Scientist: How does a helical binder grip a surface that mixes exposed aromatic and aliphatic side chains with acidic and basic ones? That is the problem on subunit E of bacterial NADH-quinone oxidoreductase.

The target sequence is MPVLTEELREQIRAHFPKYPNKRAVTLPALHLVHDAQRCVSTEAIREIAELLELHPSEVHDTMTFYQFFKDEKNPLGRHRVWVCRSISCALRGGEELLGQICDKYHVHPGETTADGKFTLEFAECLGACEGAPCALVDEDCHMNLDVNSAAKVIDELK

The starting design, an 88-residue minibinder, is SRRLRRRIQFLMRSIVKNYPIELSDEQRAFYDSFVGLDPEEVPHFSEEQKESILMFLHHLAMELGKQGEREAALAVEQEIYALRNVKN

Here is the predicted structure of the unmutated complex.
């Protein structure tokens, strides 16, 4: 029984005329499936590979390279919280902030809270990190954080 | 949002400047147009704009992946995620 809905398959196919070849659609396809299903399962990898006319190992290698996509054993929570671990953030207490968040919410980096609310991760900052310690909460960057201000943001998440 | 646009513009400039990224004529035209925009002049992302930005970011992530630049590629993936979740 296929795990990709016809809607997801159509969304993936819609990328074909916009990209130079089907291989270039690998990453967009992974993002579409990951957003919809909160992971990319082994079966989803095979079905993506079939659509793109690639070997499943090629899709799997792309999926695992970035350390971004979750598998079915550790699906993504409803939100993602990335705490920056650039050298600037480490010097300004970013590691301490991360540890305080881990302790407060009973979660380790890479894990999702027991209630499924959020997945906690490290982020690499490429660009200006003037507001360290910072965290990316879904699409929003929060700067000059301590555990109390971070908790305020996290506790408001649905 | 303005902050997200600024982050993406900065990220694109940083990557194209510091890594050997192959750009087609079409990709270069998009890059030159987008990174030159004042974020204050374009207050929101149209769906067409989002798609164009995502296509470029996917290209950067794949090129950085080929080069083994895991940290830079992850930074691109983070902004892809953010852009896909922005509310219109």
């Amino acid at each position: 029984m296929p795990v990709l809905t016809e809607e997801l398959r159509e969304q993936i196919r819609a990328h074909f005329p916009k990209y130079p070849n089907k291989r270039a659609v690998t990453l967009p396809a992974l993002h579409l499936v990951h957003d919809a299903q909160r992971c990319v399962s082994t079966e989803a990898i095979r079905e993506i590979a079939e659509l793109l006319e690639l070997h499943p190992s090629e899709v799997h290698d792309t999926m695992t390279f970035y350390q971004f996509f979750k598998d079915e054993k550790n699906p993504l929570g409803r939100h993602r919280v990335w705490v920056c671990r650039s050298i600037s953030c480490a010097l300004r207490g970013g590691e301490e902030l991360l540890g305080q968040i881990c302790d407060k919410y009973h979660v380790h980096p890479g894990e999702t809270t027991a209630d499924g609310k959020f997945t906690l991760e490290f982020a690499e900052c490429l660009g200006a990190c003037e507001g360290a310690p910072c965290a990316l909460v879904d699409e929003d960057c929060h700067m000059n954080l301590d555990v109390n201000s971070a908790a305020k943001v996290i506790d408001e998440l649905k | 949002s303005r902050r997200l646009r600024r982050r993406i513009q900065f990220l694109m400039r940083s990557i194209v400047k510091n890594y050997p990224i192959e750009l087609s004529d079409e990709q270069r035209a998009f890059y030159d147009s987008f990174v030159g925009l004042d974020p204050e002049e374009v207050p929101h992302f149209s769906e067409e704009q989002k798609e164009s930005i995502l296509m470029f970011l996917h290209h950067l992530a794949m090129e950085l992946g080929k080069q083994g630049e895991r940290e830079a590629a992850l930074a691109v993936e983070q902004e892809i995620y953010a852009l896909r979740n922005v509310k219109n």

Colleague: All the structures and outcomes here are model predictions, untested by experiment.

Scientist: Does Gln78→Asn, in the binder's fourth helix, reduce affinity?

Colleague: Yes, predicted affinity falls sharply, so the start remains our working design. Gln78 rests against the target's Trp82 and Ala123. Asn is one methylene shorter and may not reach them, but the variant has no reliable docked arrangement to confirm that.

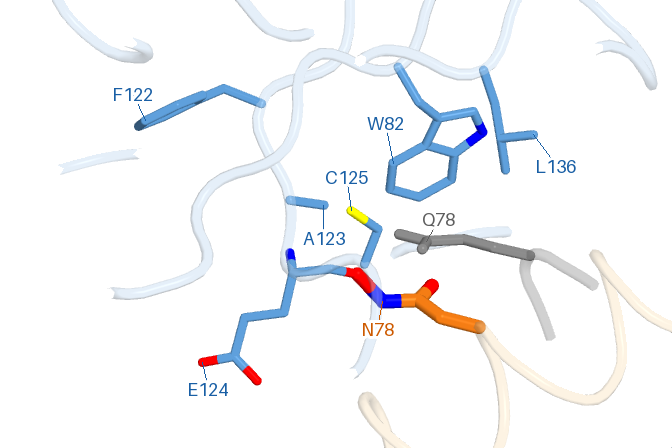
Gln78→Asn near target Trp82 and Ala123, with the old side chain gray, the new one orange and target residues blue. Each close-up shows one of several predicted models, with close polar atoms joined by dashes; the text counts only contacts that most of the models share.

Scientist: Rank Glu77→His, in the same helix, against the working design.

Colleague: The variant is predicted to bind far more strongly and becomes the working design. Glu77 lies against target Leu27, Tyr66 and Phe68 and hydrogen-bonds to His31. Histidine keeps all that and adds packing on His31 and Phe69, though a few contacts elsewhere lapse. A ring that can hydrogen-bond probably suits this aromatic pocket better than a carboxylate, which is costly to strip of water.

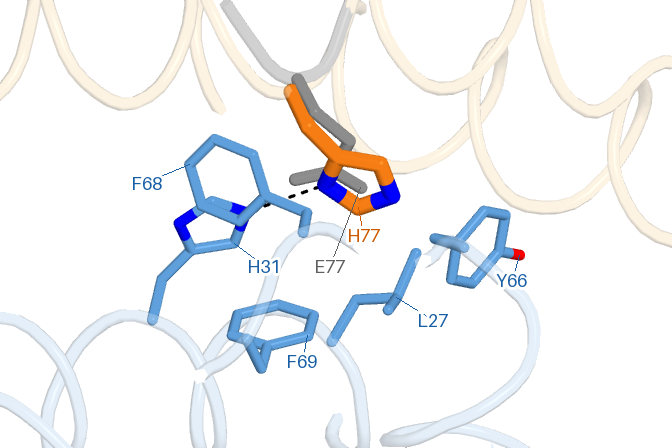
Glu77→His with target Leu27, His31, Tyr66, Phe68 and Phe69.

Scientist: Does Asn85→Arg, near the end of that helix, improve binding?

Colleague: Yes, in the predictions, and it carries forward. Asn85 only grazes target Asp35 and Glu139, whereas arginine forms salt bridges with Asp138 and Glu139. Pairing with this acidic loop apparently outweighs having the target's Arg38 nearby.

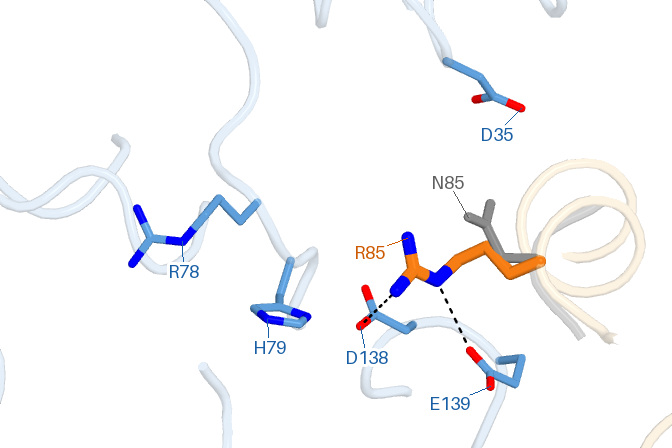
Asn85→Arg with target Asp35, Asp138 and Glu139.

Scientist: How would the binder fare with Gln78→Arg?

Colleague: Likely better, so this joins the working design. Gln78 now packs only on target Trp82. Arginine also reaches Ala123, Leu126 and Leu136 and hydrogen-bonds to the Cys125 backbone, while binder Phe10 loses its hold on Leu126 and Gly127. The long chain seems to cover nonpolar surface while delivering a donor to the backbone.

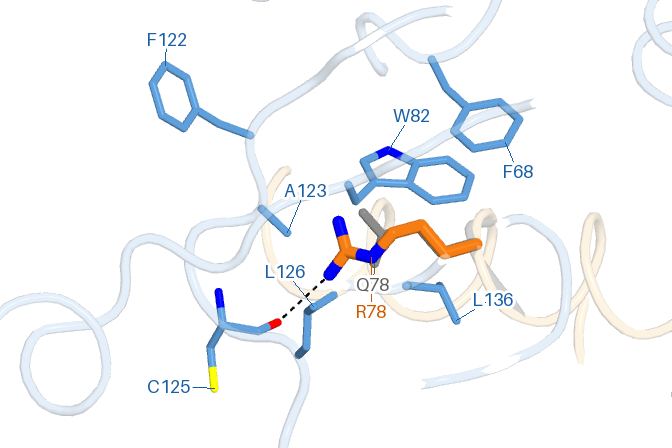
Gln78→Arg with target Trp82, Ala123, Cys125, Leu126 and Leu136.

Scientist: Does Arg3→Lys, in the first helix, cost any affinity?

Colleague: No, predicted affinity holds, and Arg3 stays. In the working design it merely brushes target Cys141 and Met143, and lysine makes no lasting contact. There seems little to lose.

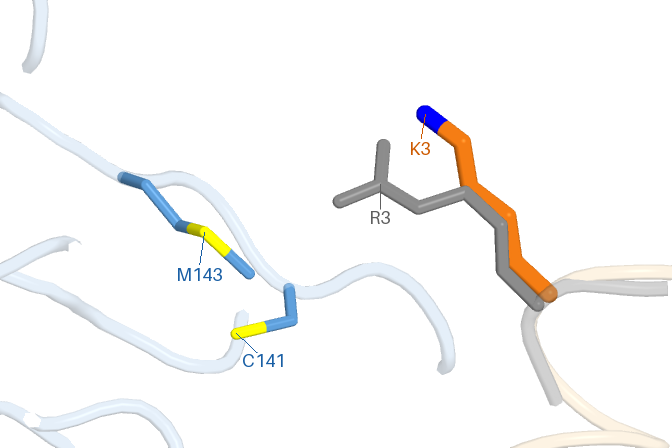
Arg3→Lys near target Cys141 and Met143.

Scientist: Which binds more strongly, the working design or a variant with Glu51→Asn in the third helix?

Colleague: Neither; they look equivalent in the models, so we keep Glu51. Its salt bridge to target Lys18 gives way to a glancing contact. That pair may be worth little because water competes for both charges.

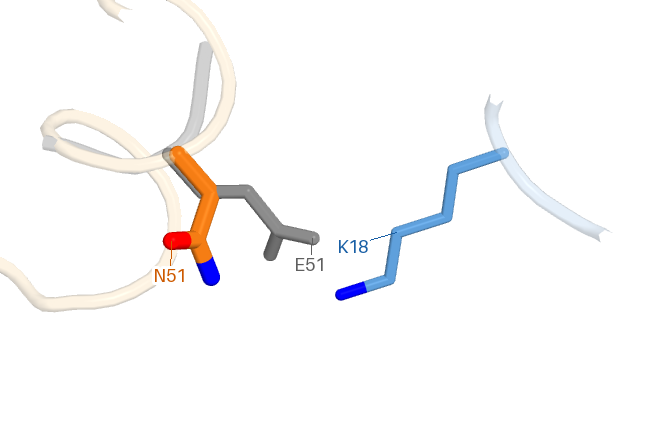
Glu51→Asn beside target Lys18.

Scientist: Does Ala73→Tyr, in the fourth helix, help?

Colleague: No, it's predicted to be roughly neutral, and Ala73 remains. Alanine touches target Tyr66, and the larger ring adds Phe65. Binder Gly68 gains a backbone hydrogen bond to Tyr66, but Ala61 loses its own, and Arg70 lets go of Phe65. Gains and losses appear to cancel.

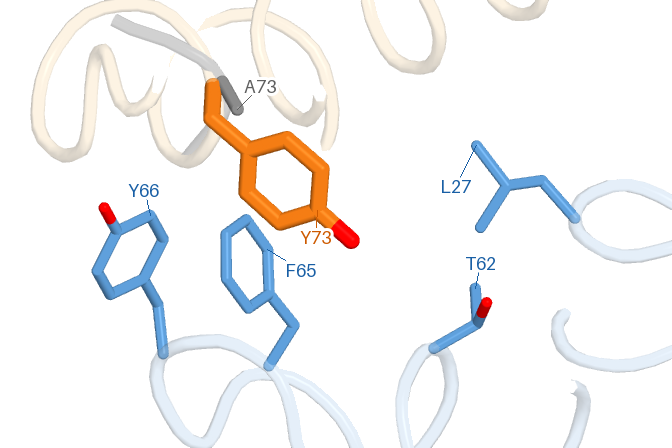
Ala73→Tyr with target Phe65 and Tyr66.

Scientist: Suppose the third helix carried Met55→Tyr?

Colleague: Binding would likely be on par, so Met55 stays. Methionine lies on target Lys18 and Tyr19, while tyrosine lies on Tyr19 and Pro20. One patch of packing is exchanged for another, apparently of similar value.

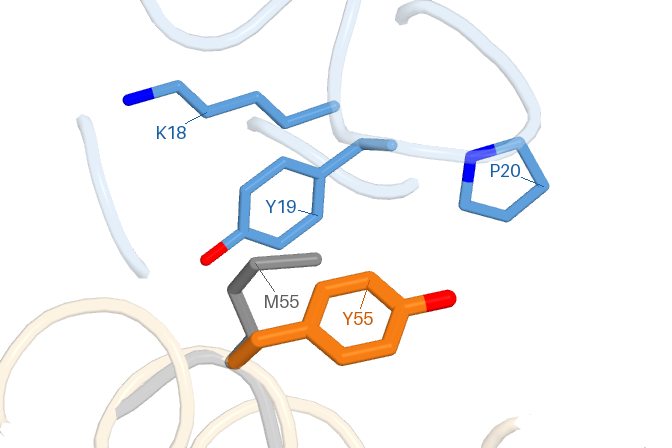
Met55→Tyr with target Lys18, Tyr19 and Pro20.

Scientist: Does Arg78→Glu lower affinity?

Colleague: Yes, the predictions say it does, and we retain Arg78. Glutamate keeps target Trp82, touches Phe68 and forms a salt bridge with Arg80. However, it gives up Ala123, Leu126, Leu136 and the Cys125 backbone bond, and binder Arg7 loses its bond to Glu139. The new charge pair and some added first-helix packing seem not to repay that loss of reach.

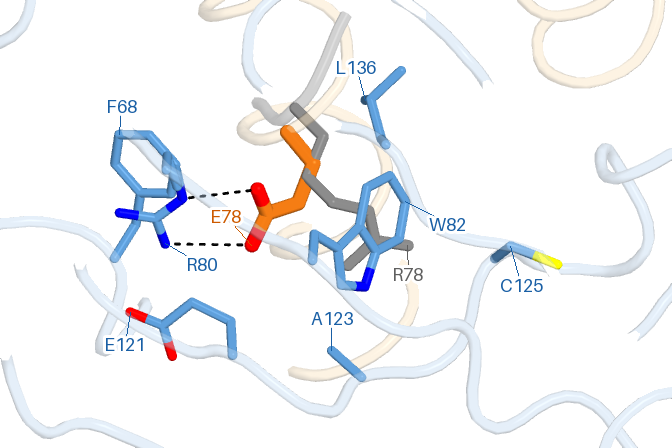
Arg78→Glu with target Phe68, Arg80, Trp82, Ala123, Cys125 and Leu136.

Scientist: Where does Val86→Asn, in the binder's tail, rank?

Colleague: Level with the working design in predicted binding, so Val86 stays. Valine leans on target Glu139, and asparagine finds no steady partner. This peripheral contact appears dispensable.

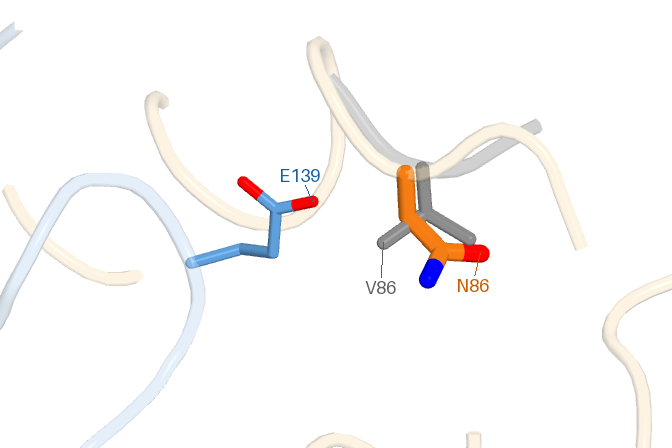
Val86→Asn near target Glu139.

Scientist: Is Ala61→Arg, in the third helix, an improvement?

Colleague: No, it makes predicted binding much worse, and Ala61 stays. The alanine's backbone hydrogen-bonds to target Tyr66, which suggests a close approach with little room for a long, charged side chain. That is only inference, since the variant cannot be placed on the target with confidence.

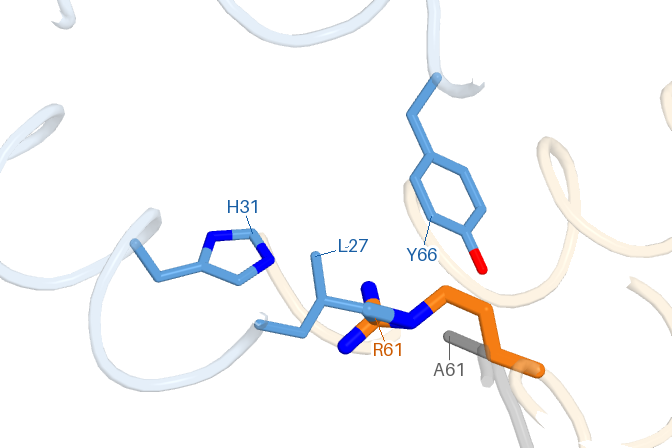
Ala61→Arg near target Leu27, His31 and Tyr66.

Scientist: What should we expect from Arg7→Gln in the first helix?

Colleague: Likely weaker binding, so we keep Arg7. It hydrogen-bonds to the backbone of target Glu139, whereas glutamine only skims Leu136 and Cys141. Binder His58 also slips off Leu27. The shorter side chain probably cannot span the gap to that backbone.

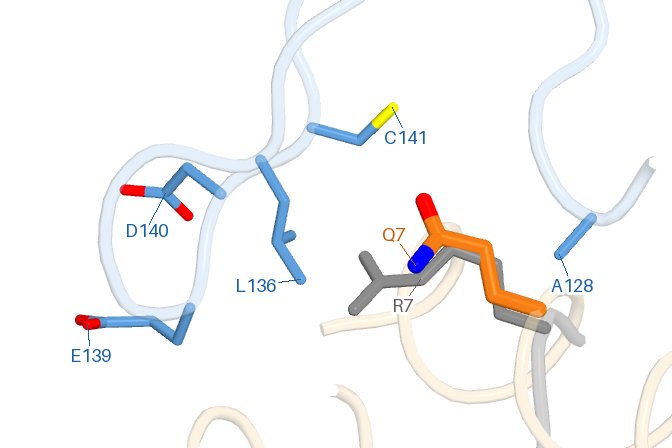
Arg7→Gln with target Leu136, Glu139 and Cys141.

Scientist: Does His77→Thr weaken binding?

Colleague: Yes, it is predicted to, and His77 remains. Threonine touches only target Phe68, abandoning Leu27, Tyr66, Phe69 and the hydrogen bond to His31. Binder Arg70 and Arg78 lose some packing too, although Phe10 and Leu11 gain some. Threonine seems too small to fill the pocket.

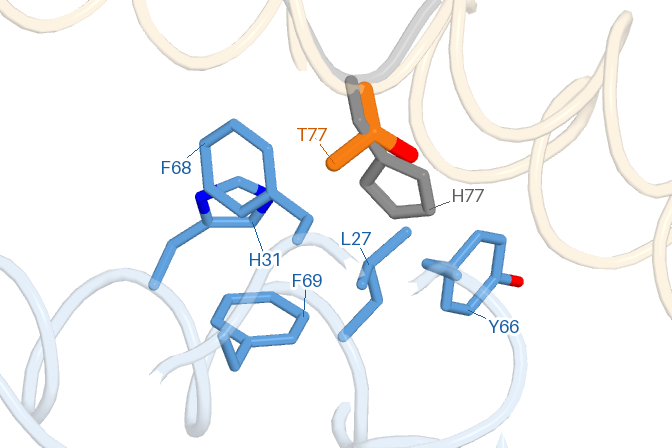
His77→Thr with target Leu27, His31, Tyr66, Phe68 and Phe69.

Scientist: How does Ala61→Val rank against the working design?

Colleague: The two look equivalent in the predictions, so Ala61 stays. Valine preserves the backbone bond to target Tyr66 and adds packing on that residue and Leu27, while binder Arg70 loses Gln67. Unlike arginine, a compact nonpolar group seems to fit, though without evident benefit.

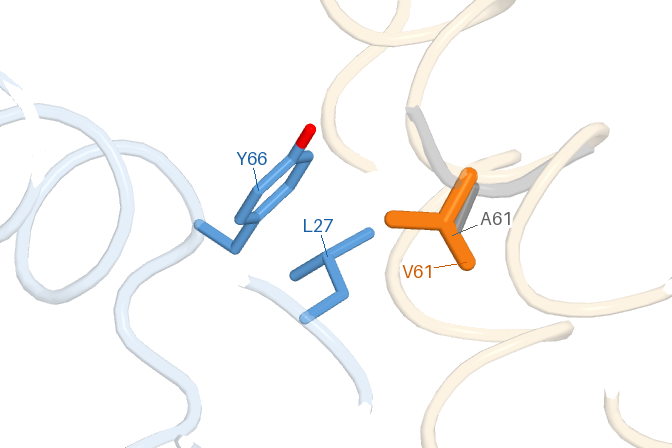
Ala61→Val with target Leu27 and Tyr66.

Scientist: Does Arg3→Val make binding any better?

Colleague: No, the computed effect is roughly neutral, and we keep Arg3. Its faint contact with target Cys141 and Met143 disappears, as with lysine. Neither length nor charge seems important here.

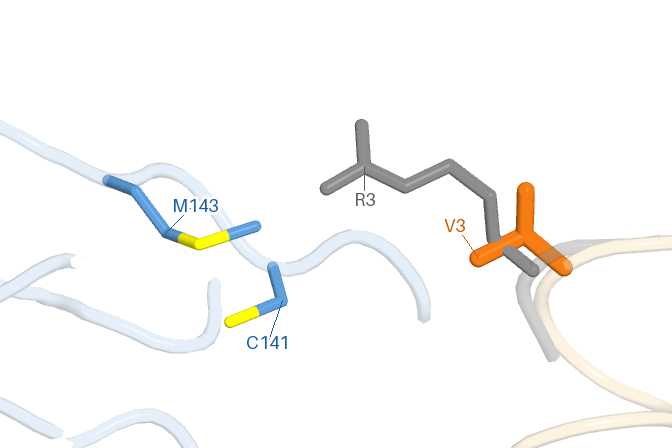
Arg3→Val near target Cys141 and Met143.

Scientist: And if the fourth helix had Glu71→Tyr?

Colleague: It would likely bind about as well, so Glu71 remains. The glutamate sits against target Glu124, putting like charges together. Tyrosine keeps the contact without the charge, so the lack of gain suggests that any repulsion is mild.

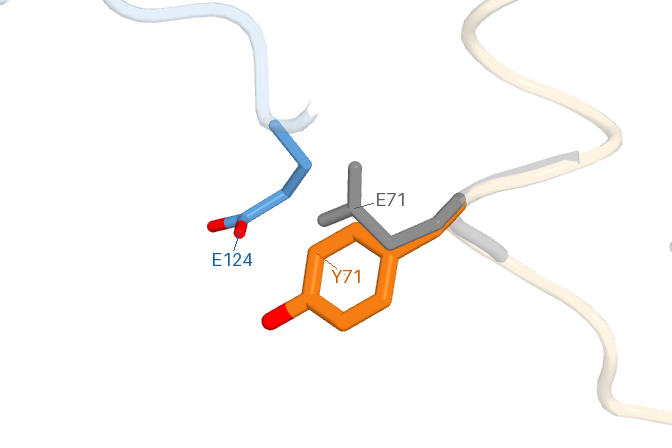
Glu71→Tyr beside target Glu124.

Scientist: Does Glu71→Leu reduce affinity?

Colleague: No, predicted affinity is essentially unchanged, and Glu71 again stays. Leucine also rests on target Glu124. Acidic, aromatic and aliphatic side chains all serve similarly, perhaps because the spot is open to water.

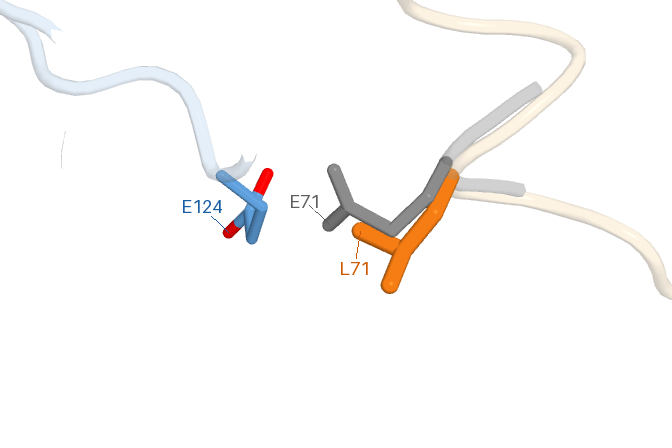
Glu71→Leu beside target Glu124.

Scientist: Which comes out ahead, Arg85→Tyr or the working design?

Colleague: The working design is predicted to bind far more strongly, so Arg85 stays. Tyrosine packs on target Asp138 and Glu139 and hydrogen-bonds to Asp138, but the salt bridges vanish, and binder Tyr81 loses its own bond to Asp138. As asparagine also suggested, a neutral polar group seems a poor substitute for positive charge here.

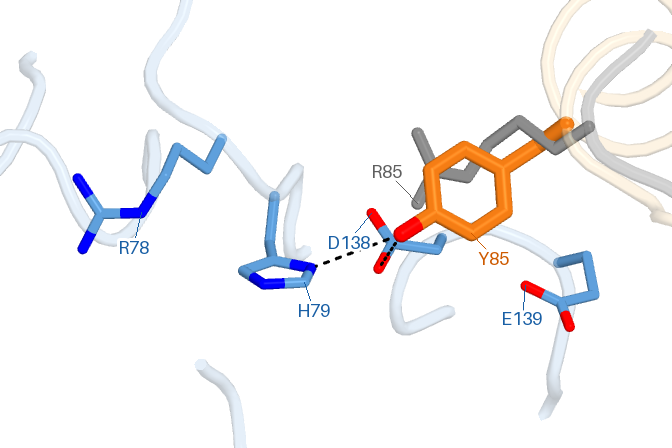
Arg85→Tyr with target Asp138 and Glu139.

Scientist: Which design is best overall?

Colleague: The one combining Glu77→His, Asn85→Arg and Gln78→Arg. It has a confidently modelled interface and is predicted to bind far better than the start.

Its sequence is SRRLRRRIQFLMRSIVKNYPIELSDEQRAFYDSFVGLDPEEVPHFSEEQKESILMFLHHLAMELGKQGEREAALAVHREIYALRRVKN

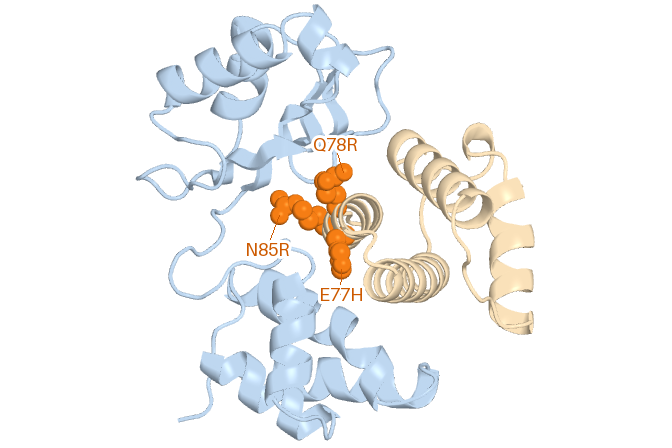
The whole final complex, with the target pale blue, the binder pale orange and side chains that differ from the start as orange spheres.

Scientist: So what does this target want from a binder?

Colleague: The predictions favor an interface carried mainly by the fourth helix. Binder position 77 does best with histidine, which fills the pocket around target Leu27, Tyr66, Phe68 and Phe69 while bonding to His31. Position 78 favors arginine, long enough to cross Trp82 and reach the Cys125 backbone. Position 85 favors positive charge facing Asp138 and Glu139, supported by binder Arg7 on the Glu139 backbone. Binder Tyr81 and Arg84 also make contacts, the latter a salt bridge to target Asp35, but no variant tests their worth.

The models argue against short side chains at binder positions 77 and 78, acids at either, losing the arginine at 7 or 85, and anything long and charged at 61, where alanine or valine fits. Positions 3, 51, 55, 71, 73 and 86 tolerate the replacements tried, with no predicted gain.